The target was an anti-anti-sigma regulatory factor from Streptomyces, and the binder was a nanobody aimed at a mostly helical patch on its surface.

Target sequence: MNHHYRLTPHLVVVLEDVVDIGNVHEVQRWMCAVARTGEHRSVVADVRSPLLTSTALHMLFAFQGVVNDEGRSLSLLVRHPLALKVLRLTDLHAAFHLVPALPEPLGAAKVRGWG

Starting nanobody: QVQLVESGGGLVQAGGSLRLSCAVSGRTYNIFAMGWFRQAPGKEREFVATILWFSGRPLYADSVKGRFTISRDTAKNMVFLQMNSLKIEDTALYYCAVMDGPDLDRQRNPSGYKYWGQGTQVTVSS

This is the structural model for those sequences.
Amino acid sequence: MNHHYRLTPHLVVVLEDVVDIGNVHEVQRWMCAVARTGEHRSVVADVRSPLLTSTALHMLFAFQGVVNDEGRSLSLLVRHPLALKVLRLTDLHAAFHLVPALPEPLGAAKVRGWG
Amino acid sequence: QVQLVESGGGLVQAGGSLRLSCAVSGRTYNIFAMGWFRQAPGKEREFVATILWFSGRPLYADSVKGRFTISRDTAKNMVFLQMNSLKIEDTALYYCAVMDGPDLDRQRNPSGYKYWGQGTQVTVSS
């Protein structure tokens, strides 16, 4: 189930569900609503779904535009290797700020994987 | 709203060169790719070249490959088309267009582009 949490100074939005034509508008409304409830300058989309559809990519690119218009940044963590490979083969990795991992909940020294 | 303004068109002899420019202005929006299309009288609009905004990777129609070069300036929201070794068949109204999302399978298709300019005329004479 999709959810969010704070990892100060970051807002983490977790996408567990596959995003497709059937749910994209609901997911996008939820992500935008969550982003507006906080004042975090950094948003991390933690993409855990095994399939990253073209619909999901359109939504994520649009969401990045909204976040950037507010002077905030979006980072993308893509968990599944096949989804990450598709991004690289299509050059979409250049359109997003990809990070290799979330920062550790404790200890500032481990924040390096946080992009 | 969003406006695209092409410039640099004109009359040129075959074998000559022209450089087209396109500036995007208006409200903030996402640019995923920018492209050039052209339309001769009585023909359908055809793909010329496109460039992925963030990577700078270009794609060309076979008919212009080696003669035309697309480039962009991301700081100024501009795209350019350097046209060398121009031929009479390059005569057309050249349009600049913006793709605002990752429709990669439509990069060569006008249907993948949301915003369009008014066009700039290129006329190549013998």

The site combined hydrophobic target residues (Leu57, Phe61, Leu89, Leu92, Ala94 and Ala95) with polar Ser54, His58 and Thr90, plus acidic Asp91 in a loop. Numbering runs sequentially along each chain, not by an antibody scheme. Every structure and outcome here was predicted by a model, and none was measured.

Each step mutated the parent, meaning the best nanobody so far. Most mutations fell in its binding loops, CDR1, CDR2 and CDR3.

## Step 1: Positions 30 and 102

Asn30Phe with Pro102Ile came out behind in the prediction. In CDR3, Pro102 had nestled against target Leu57, His58, Phe61 and Leu92, while CDR1's Asn30 only grazed the surface. The variant docked differently, with Ile102 against target Thr53 and Val86, and Phe30 against target Ile21 while hydrogen bonding to Ser54 through backbone. The starting design remained the parent.

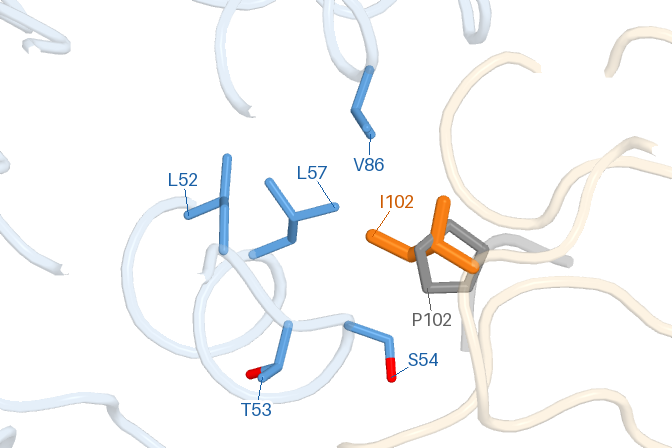
Pro102Ile near target Thr53, Leu57 and Val86, with the old binder overlaid on the new pose (old side chain gray, new orange, target residues blue). Here and below, any dashes link polar atoms that lie close in one sampled model; the discussion ignores those that don't recur across predictions.

## Step 2: Positions 32, 57 and 100

Phe32Trp, Arg57Asn and Asp100Phe made the modelled interaction much weaker. CDR1's Phe32 had rested on target Phe61 and Leu92, CDR2's Arg57 had formed a salt bridge with target Asp91, and CDR3's Asp100 had brushed target Phe61. The variant could not be placed reliably. Neutral asparagine cannot make that bridge, though the bulkier rings may also have mattered.

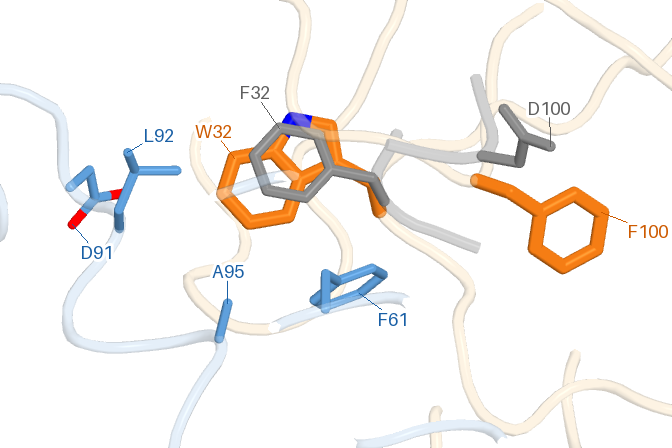
Phe32Trp and Asp100Phe beside target Phe61, Asp91 and Leu92.

## Step 3: Positions 28 and 55

With Thr28Tyr and Ser55Trp, the nanobody was far less likely to bind, by the model. Thr28 had no lasting contact, but Ser55 in CDR2 had hydrogen bonded to target Asp91. Replacing its small hydroxyl with a large ring plausibly disrupted that bond, and no clear pose emerged.

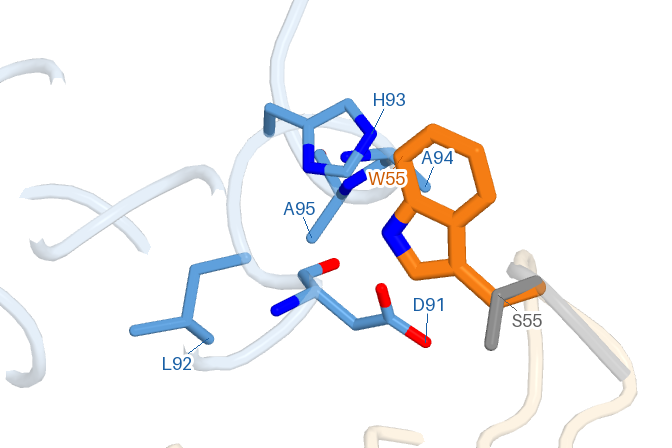
Ser55Trp overlaid on the parent's pose, near target Asp91 through Ala95.

## Step 4: Positions 100 and 103

Asp100Met and Asp103Gln fell far behind in the prediction. Asp103 had hydrogen bonded to target His58, whereas Asp100 hardly engaged the target. Removing both CDR3 charges left the docking uncertain, perhaps because longer, neutral glutamine suited the histidine poorly.

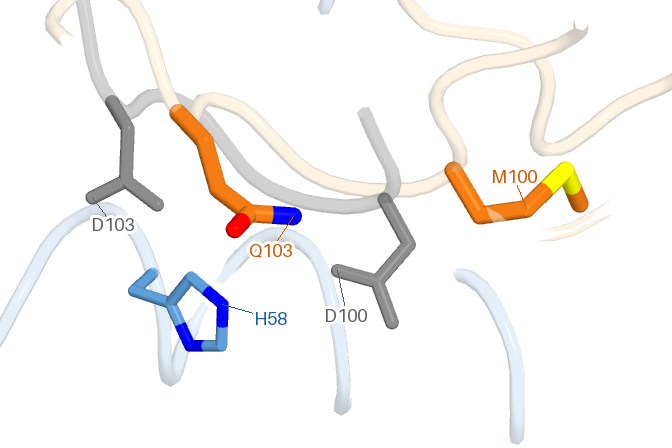
Asp103Gln and Asp100Met with target His58.

## Step 5: Positions 32 and 52

The modelled interaction got weaker with Phe32His and Leu52Met. CDR2's Leu52 had only skimmed target Asp91. Histidine put a more polar ring where Phe32 had met hydrophobic target Phe61 and Leu92, a possible mismatch, but there was no dependable pose to check.

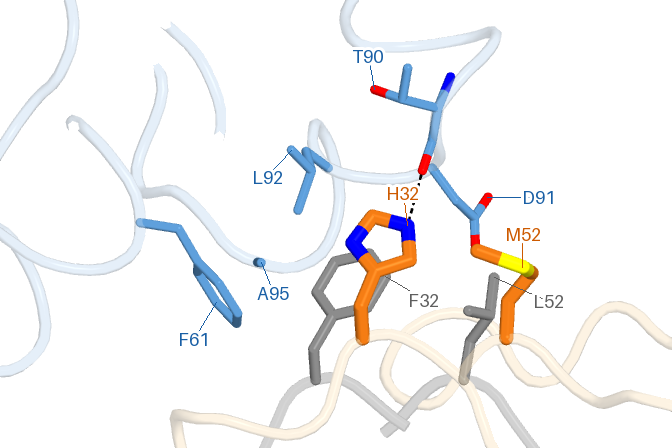
Phe32His and Leu52Met near target Phe61, Asp91 and Leu92.

## Step 6: Positions 54 and 102

Phe54Ile plus Pro102Tyr left the design much less likely to bind, by the model. Phe54 in CDR2 had covered target Ala94 and Ala95, small residues that let a flat ring lie close. Losing that ring, or crowding Pro102's spot with tyrosine, could explain why no convincing complex appeared.

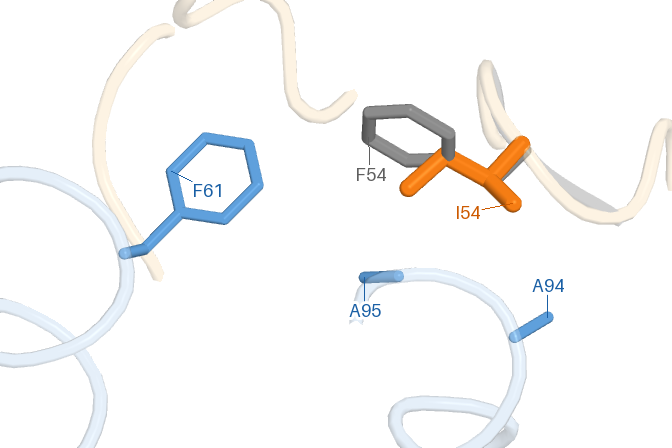
Phe54Ile overlaid on the parent's pose, with target Phe61, Ala94 and Ala95.

## Step 7: Positions 57 and 101

Arg57Lys and Gly101Ser came out well behind in the prediction. Lysine kept the charge that had paired with target Asp91, but lacked arginine's broad hydrogen-bonding tip. Serine may also have restricted CDR3 where Gly101 had passed lightly over target His58 and Phe61. The binding arrangement was unresolved.

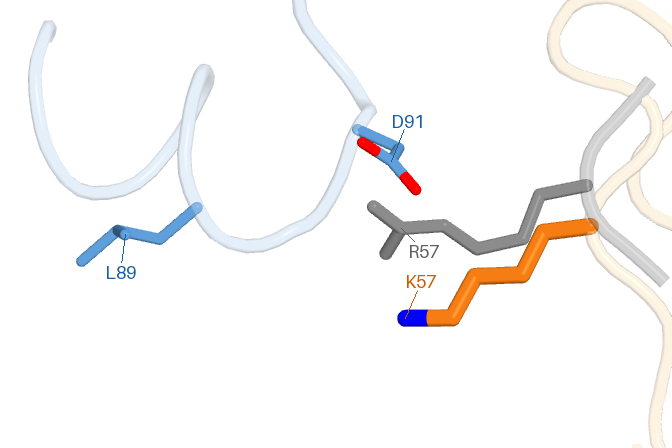
Arg57Lys beside target Leu89 and Asp91.

## Step 8: Positions 103 and 104

Asp103Glu and Leu104Tyr weakened the modelled interaction. Both lengthened CDR3 side chains already in contact: Asp103 with target His58, and Leu104 with target Thr90. The model found no trustworthy placement, so keeping the negative charge was not enough in this pairing.

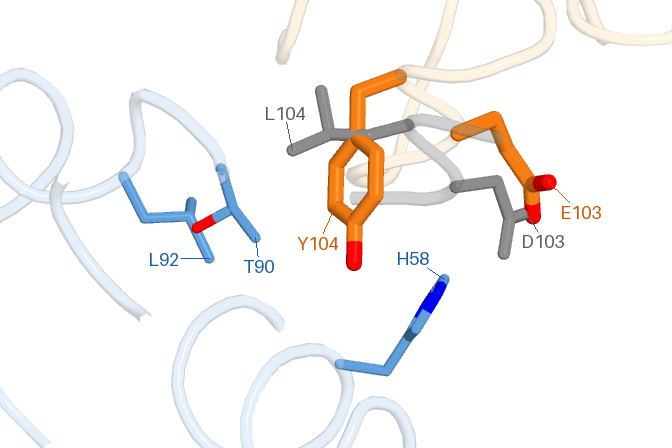
Leu104Tyr and Asp103Glu near target His58, Thr90 and Leu92.

## Step 9: Positions 34, 100 and 103

By the model, Met34Val, Asp100Ser and Asp103Asn made binding far less likely. Of the original residues, only Asp103 had a firm contact, its hydrogen bond to target His58. The pose became uncertain, and since every replacement tried there accompanied a loss, this parent may have needed aspartate's length and charge together.

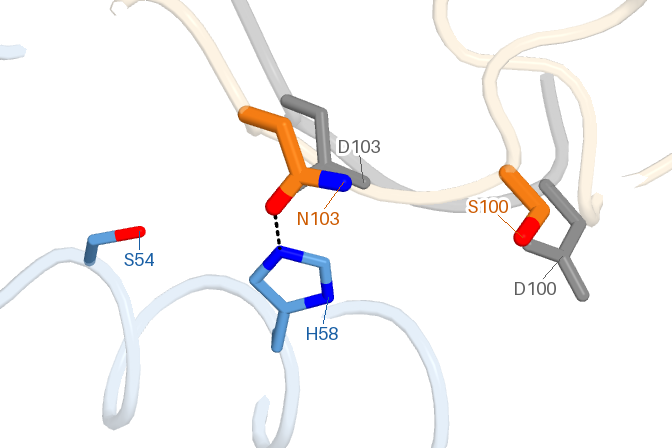
Asp103Asn and Asp100Ser with target Ser54 and His58.

## Step 10: Positions 30 and 100

Asn30Phe and Asp100Thr came out ahead in the prediction. Where Asn30 had grazed target Phe61, Ala62 and Gly65, Phe30 settled on Gly65 and Val66, and neighboring Tyr29 gained contact with target Asn68. Thr100, like the aspartate, merely brushed target Phe61. Added hydrophobic packing was a plausible cause, though neither mutation was tested alone. Both passed into the new parent.

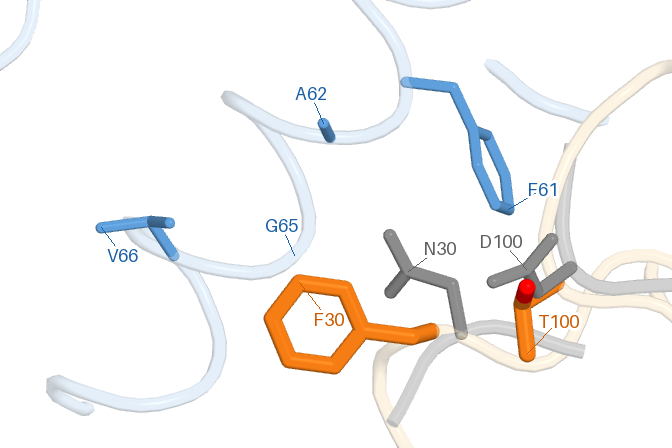
Asn30Phe and Asp100Thr near target Phe61, Ala62, Gly65 and Val66.

## Step 11: Positions 29 and 52

Tyr29Asn with Leu52Arg made the modelled interaction far weaker. Tyr29 had leaned on target Asn68 and Asp69, packing that a small amide might not supply. Arginine brought a positive charge to a position near target Asp91, yet no reliable pose resulted.

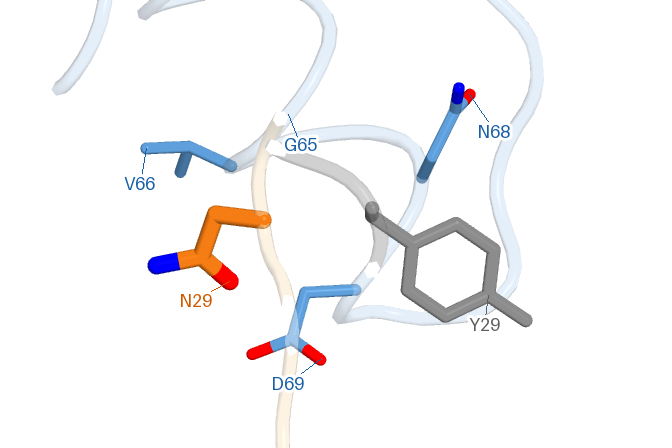
Tyr29Asn overlaid on the parent's pose, near target Val66, Asn68 and Asp69.

## Step 12: Positions 52 and 105

Leu52Arg and Asp105Asn finished far behind in the prediction. Leu52 had scarcely met target Asp91, and CDR3's Asp105 had no persistent contact. The docking was again unclear, and the old contacts did not explain why.

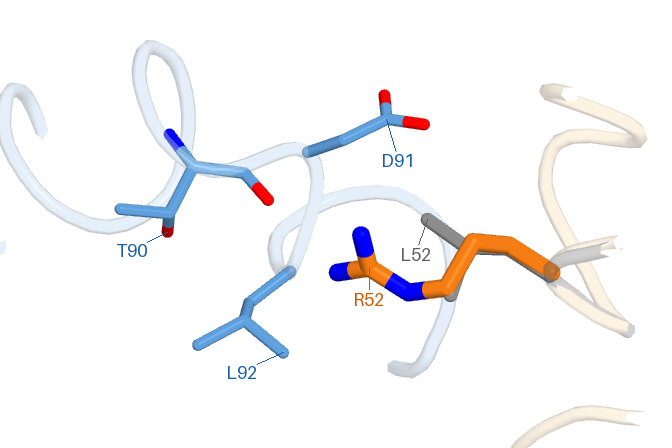
Leu52Arg overlaid on the parent's pose, beside target Thr90, Asp91 and Leu92.

## Step 13: Positions 102, 105 and 109

The combination of Pro102Ile, Asp105Asn and Asn109Ser was much less likely to bind, by the model. Only Pro102 had steadily touched the target, at Leu57 and His58. Removing its rigid ring may have altered CDR3's shape, but the model offered no firm placement.

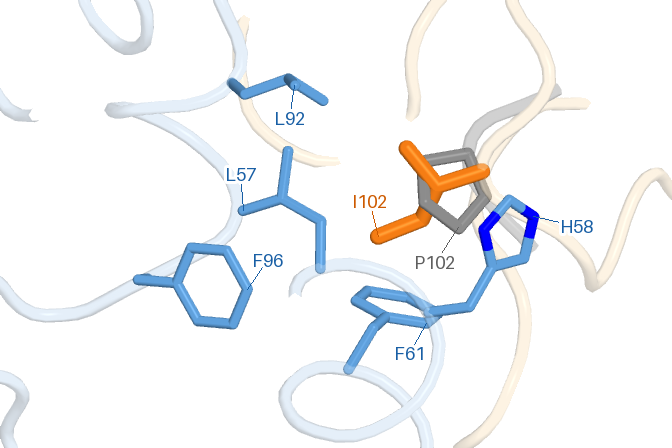
Pro102Ile overlaid on the parent's pose, near target Leu57, His58, Phe61 and Leu92.

## Step 14: Positions 29, 52 and 109

Tyr29Asn, Leu52Arg and Asn109Ser weakened the modelled interaction sharply. This repeated step 11 with an extra mutation at a position lacking steady contact. Tyr29's ring was again removed from beside target Asn68 and Asp69, and the pose stayed undetermined.

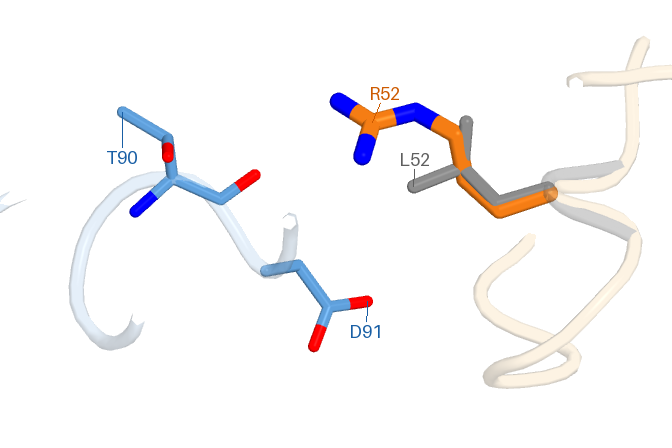
Leu52Arg overlaid on the parent's pose, with target Thr90 and Asp91.

## Step 15: Positions 52, 102 and 105

Leu52Arg, Pro102Ile and Asp105Asn strengthened the modelled interaction. The pose shifted. Unlike the barely engaged leucine, Arg52 formed a salt bridge with target Asp91, lay against it and Thr90, and hydrogen bonded to the backbone of target Leu89 and Thr90. Ile102 kept proline's contacts with target Leu57 and His58 and added Ser54, Thr90 and Leu92. Asn105 made no steady contact.

Meanwhile, Phe30 moved from target Gly65 onto His58, Phe61 and Leu92, and Tyr29 left target Asn68 and Asp69.

Only Pro102Ile separated this variant from step 12, so isoleucine made the difference in this background. Its losses in steps 1 and 13 suggested that it needed a partner, probably Arg52, to support the shifted pose. All three mutations were carried forward.

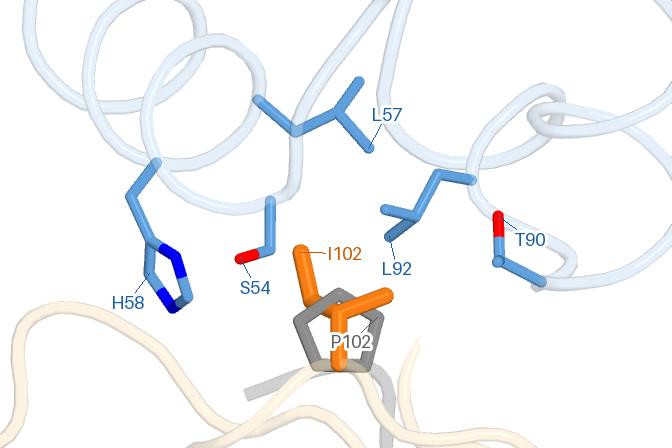
Pro102Ile among target Ser54, Leu57, His58, Thr90 and Leu92, with the old binder overlaid on the new pose.

## Step 16: Positions 29 and 106

With Tyr29Asn and Arg106Asn, the nanobody was more likely to bind, by the model. Position 29 only brushed target Phe61 before and after, CDR3's position 106 had no steady contact, and Arg57 lost a hydrogen bond to target Leu89's backbone. These contacts did not explain the gain, although the earlier shift may have made Tyr29 dispensable. This variant became the parent.

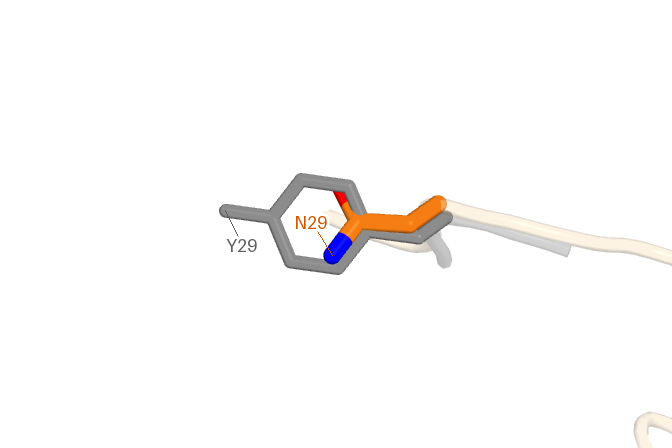
Tyr29Asn, with no target residue close enough to be drawn.

## Step 17: Positions 30, 52 and 54

Phe30Ile, Arg52Val and Phe54Tyr dropped far behind in the prediction. Isoleucine removed the ring lying on target His58, Phe61 and Leu92. Valine could make neither Arg52's salt bridge nor its side-chain hydrogen bonds. Tyrosine added a hydroxyl where Phe54 met hydrophobic target Phe61, Leu92, Ala94 and Ala95. Any of these could have cost the design its well-defined pose.

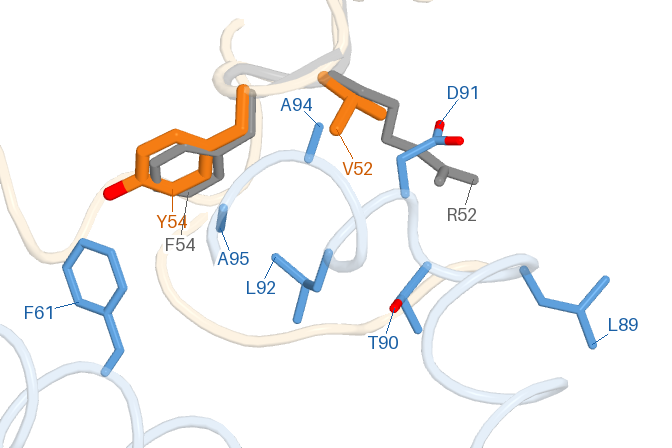
Phe54Tyr and Arg52Val overlaid on the parent's pose, near target Phe61, Asp91, Leu92 and Ala95.

## What the target favored

The best design came from step 16 and stood far ahead of the start in the prediction, with a confidently modelled interface. It carried Tyr29Asn, Asn30Phe, Leu52Arg, Asp100Thr, Pro102Ile, Asp105Asn and Arg106Asn.

Final nanobody: QVQLVESGGGLVQAGGSLRLSCAVSGRTNFIFAMGWFRQAPGKEREFVATIRWFSGRPLYADSVKGRFTISRDTAKNMVFLQMNSLKIEDTALYYCAVMTGIDLNNQRNPSGYKYWGQGTQVTVSS

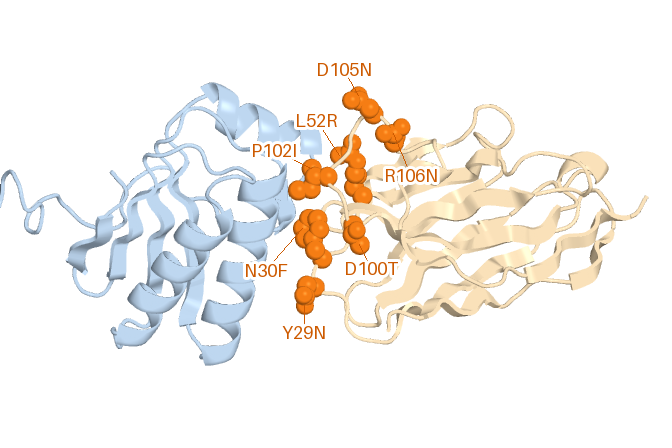
The final complex, with the target pale blue, the binder pale orange and side chains that differ from the start as orange spheres.

The predictions favored hydrophobic cover for the target's helices: phenylalanines at binder positions 30 and 54 around target Phe61 and Leu92, and Ile102 spanning target Leu57, His58 and Leu92. The binder's Phe32 and Leu104 packed against target Thr90, while Thr100 made a backbone hydrogen bond with target His58.

At target Asp91, they favored positive charge and hydrogen-bond donors, supplied by the binder's Arg52, Arg57 and small Ser55. Arg52 and Ile102 were best treated as a pair, since each appeared in improved designs only alongside the other.

The predictions argued against bulk at binder position 55, replacing Arg57 even with lysine, and exchanging the interface phenylalanines, as well as altering Asp103 in the starting pose. Those mutations were always tested in combination, so no single one could be blamed with certainty.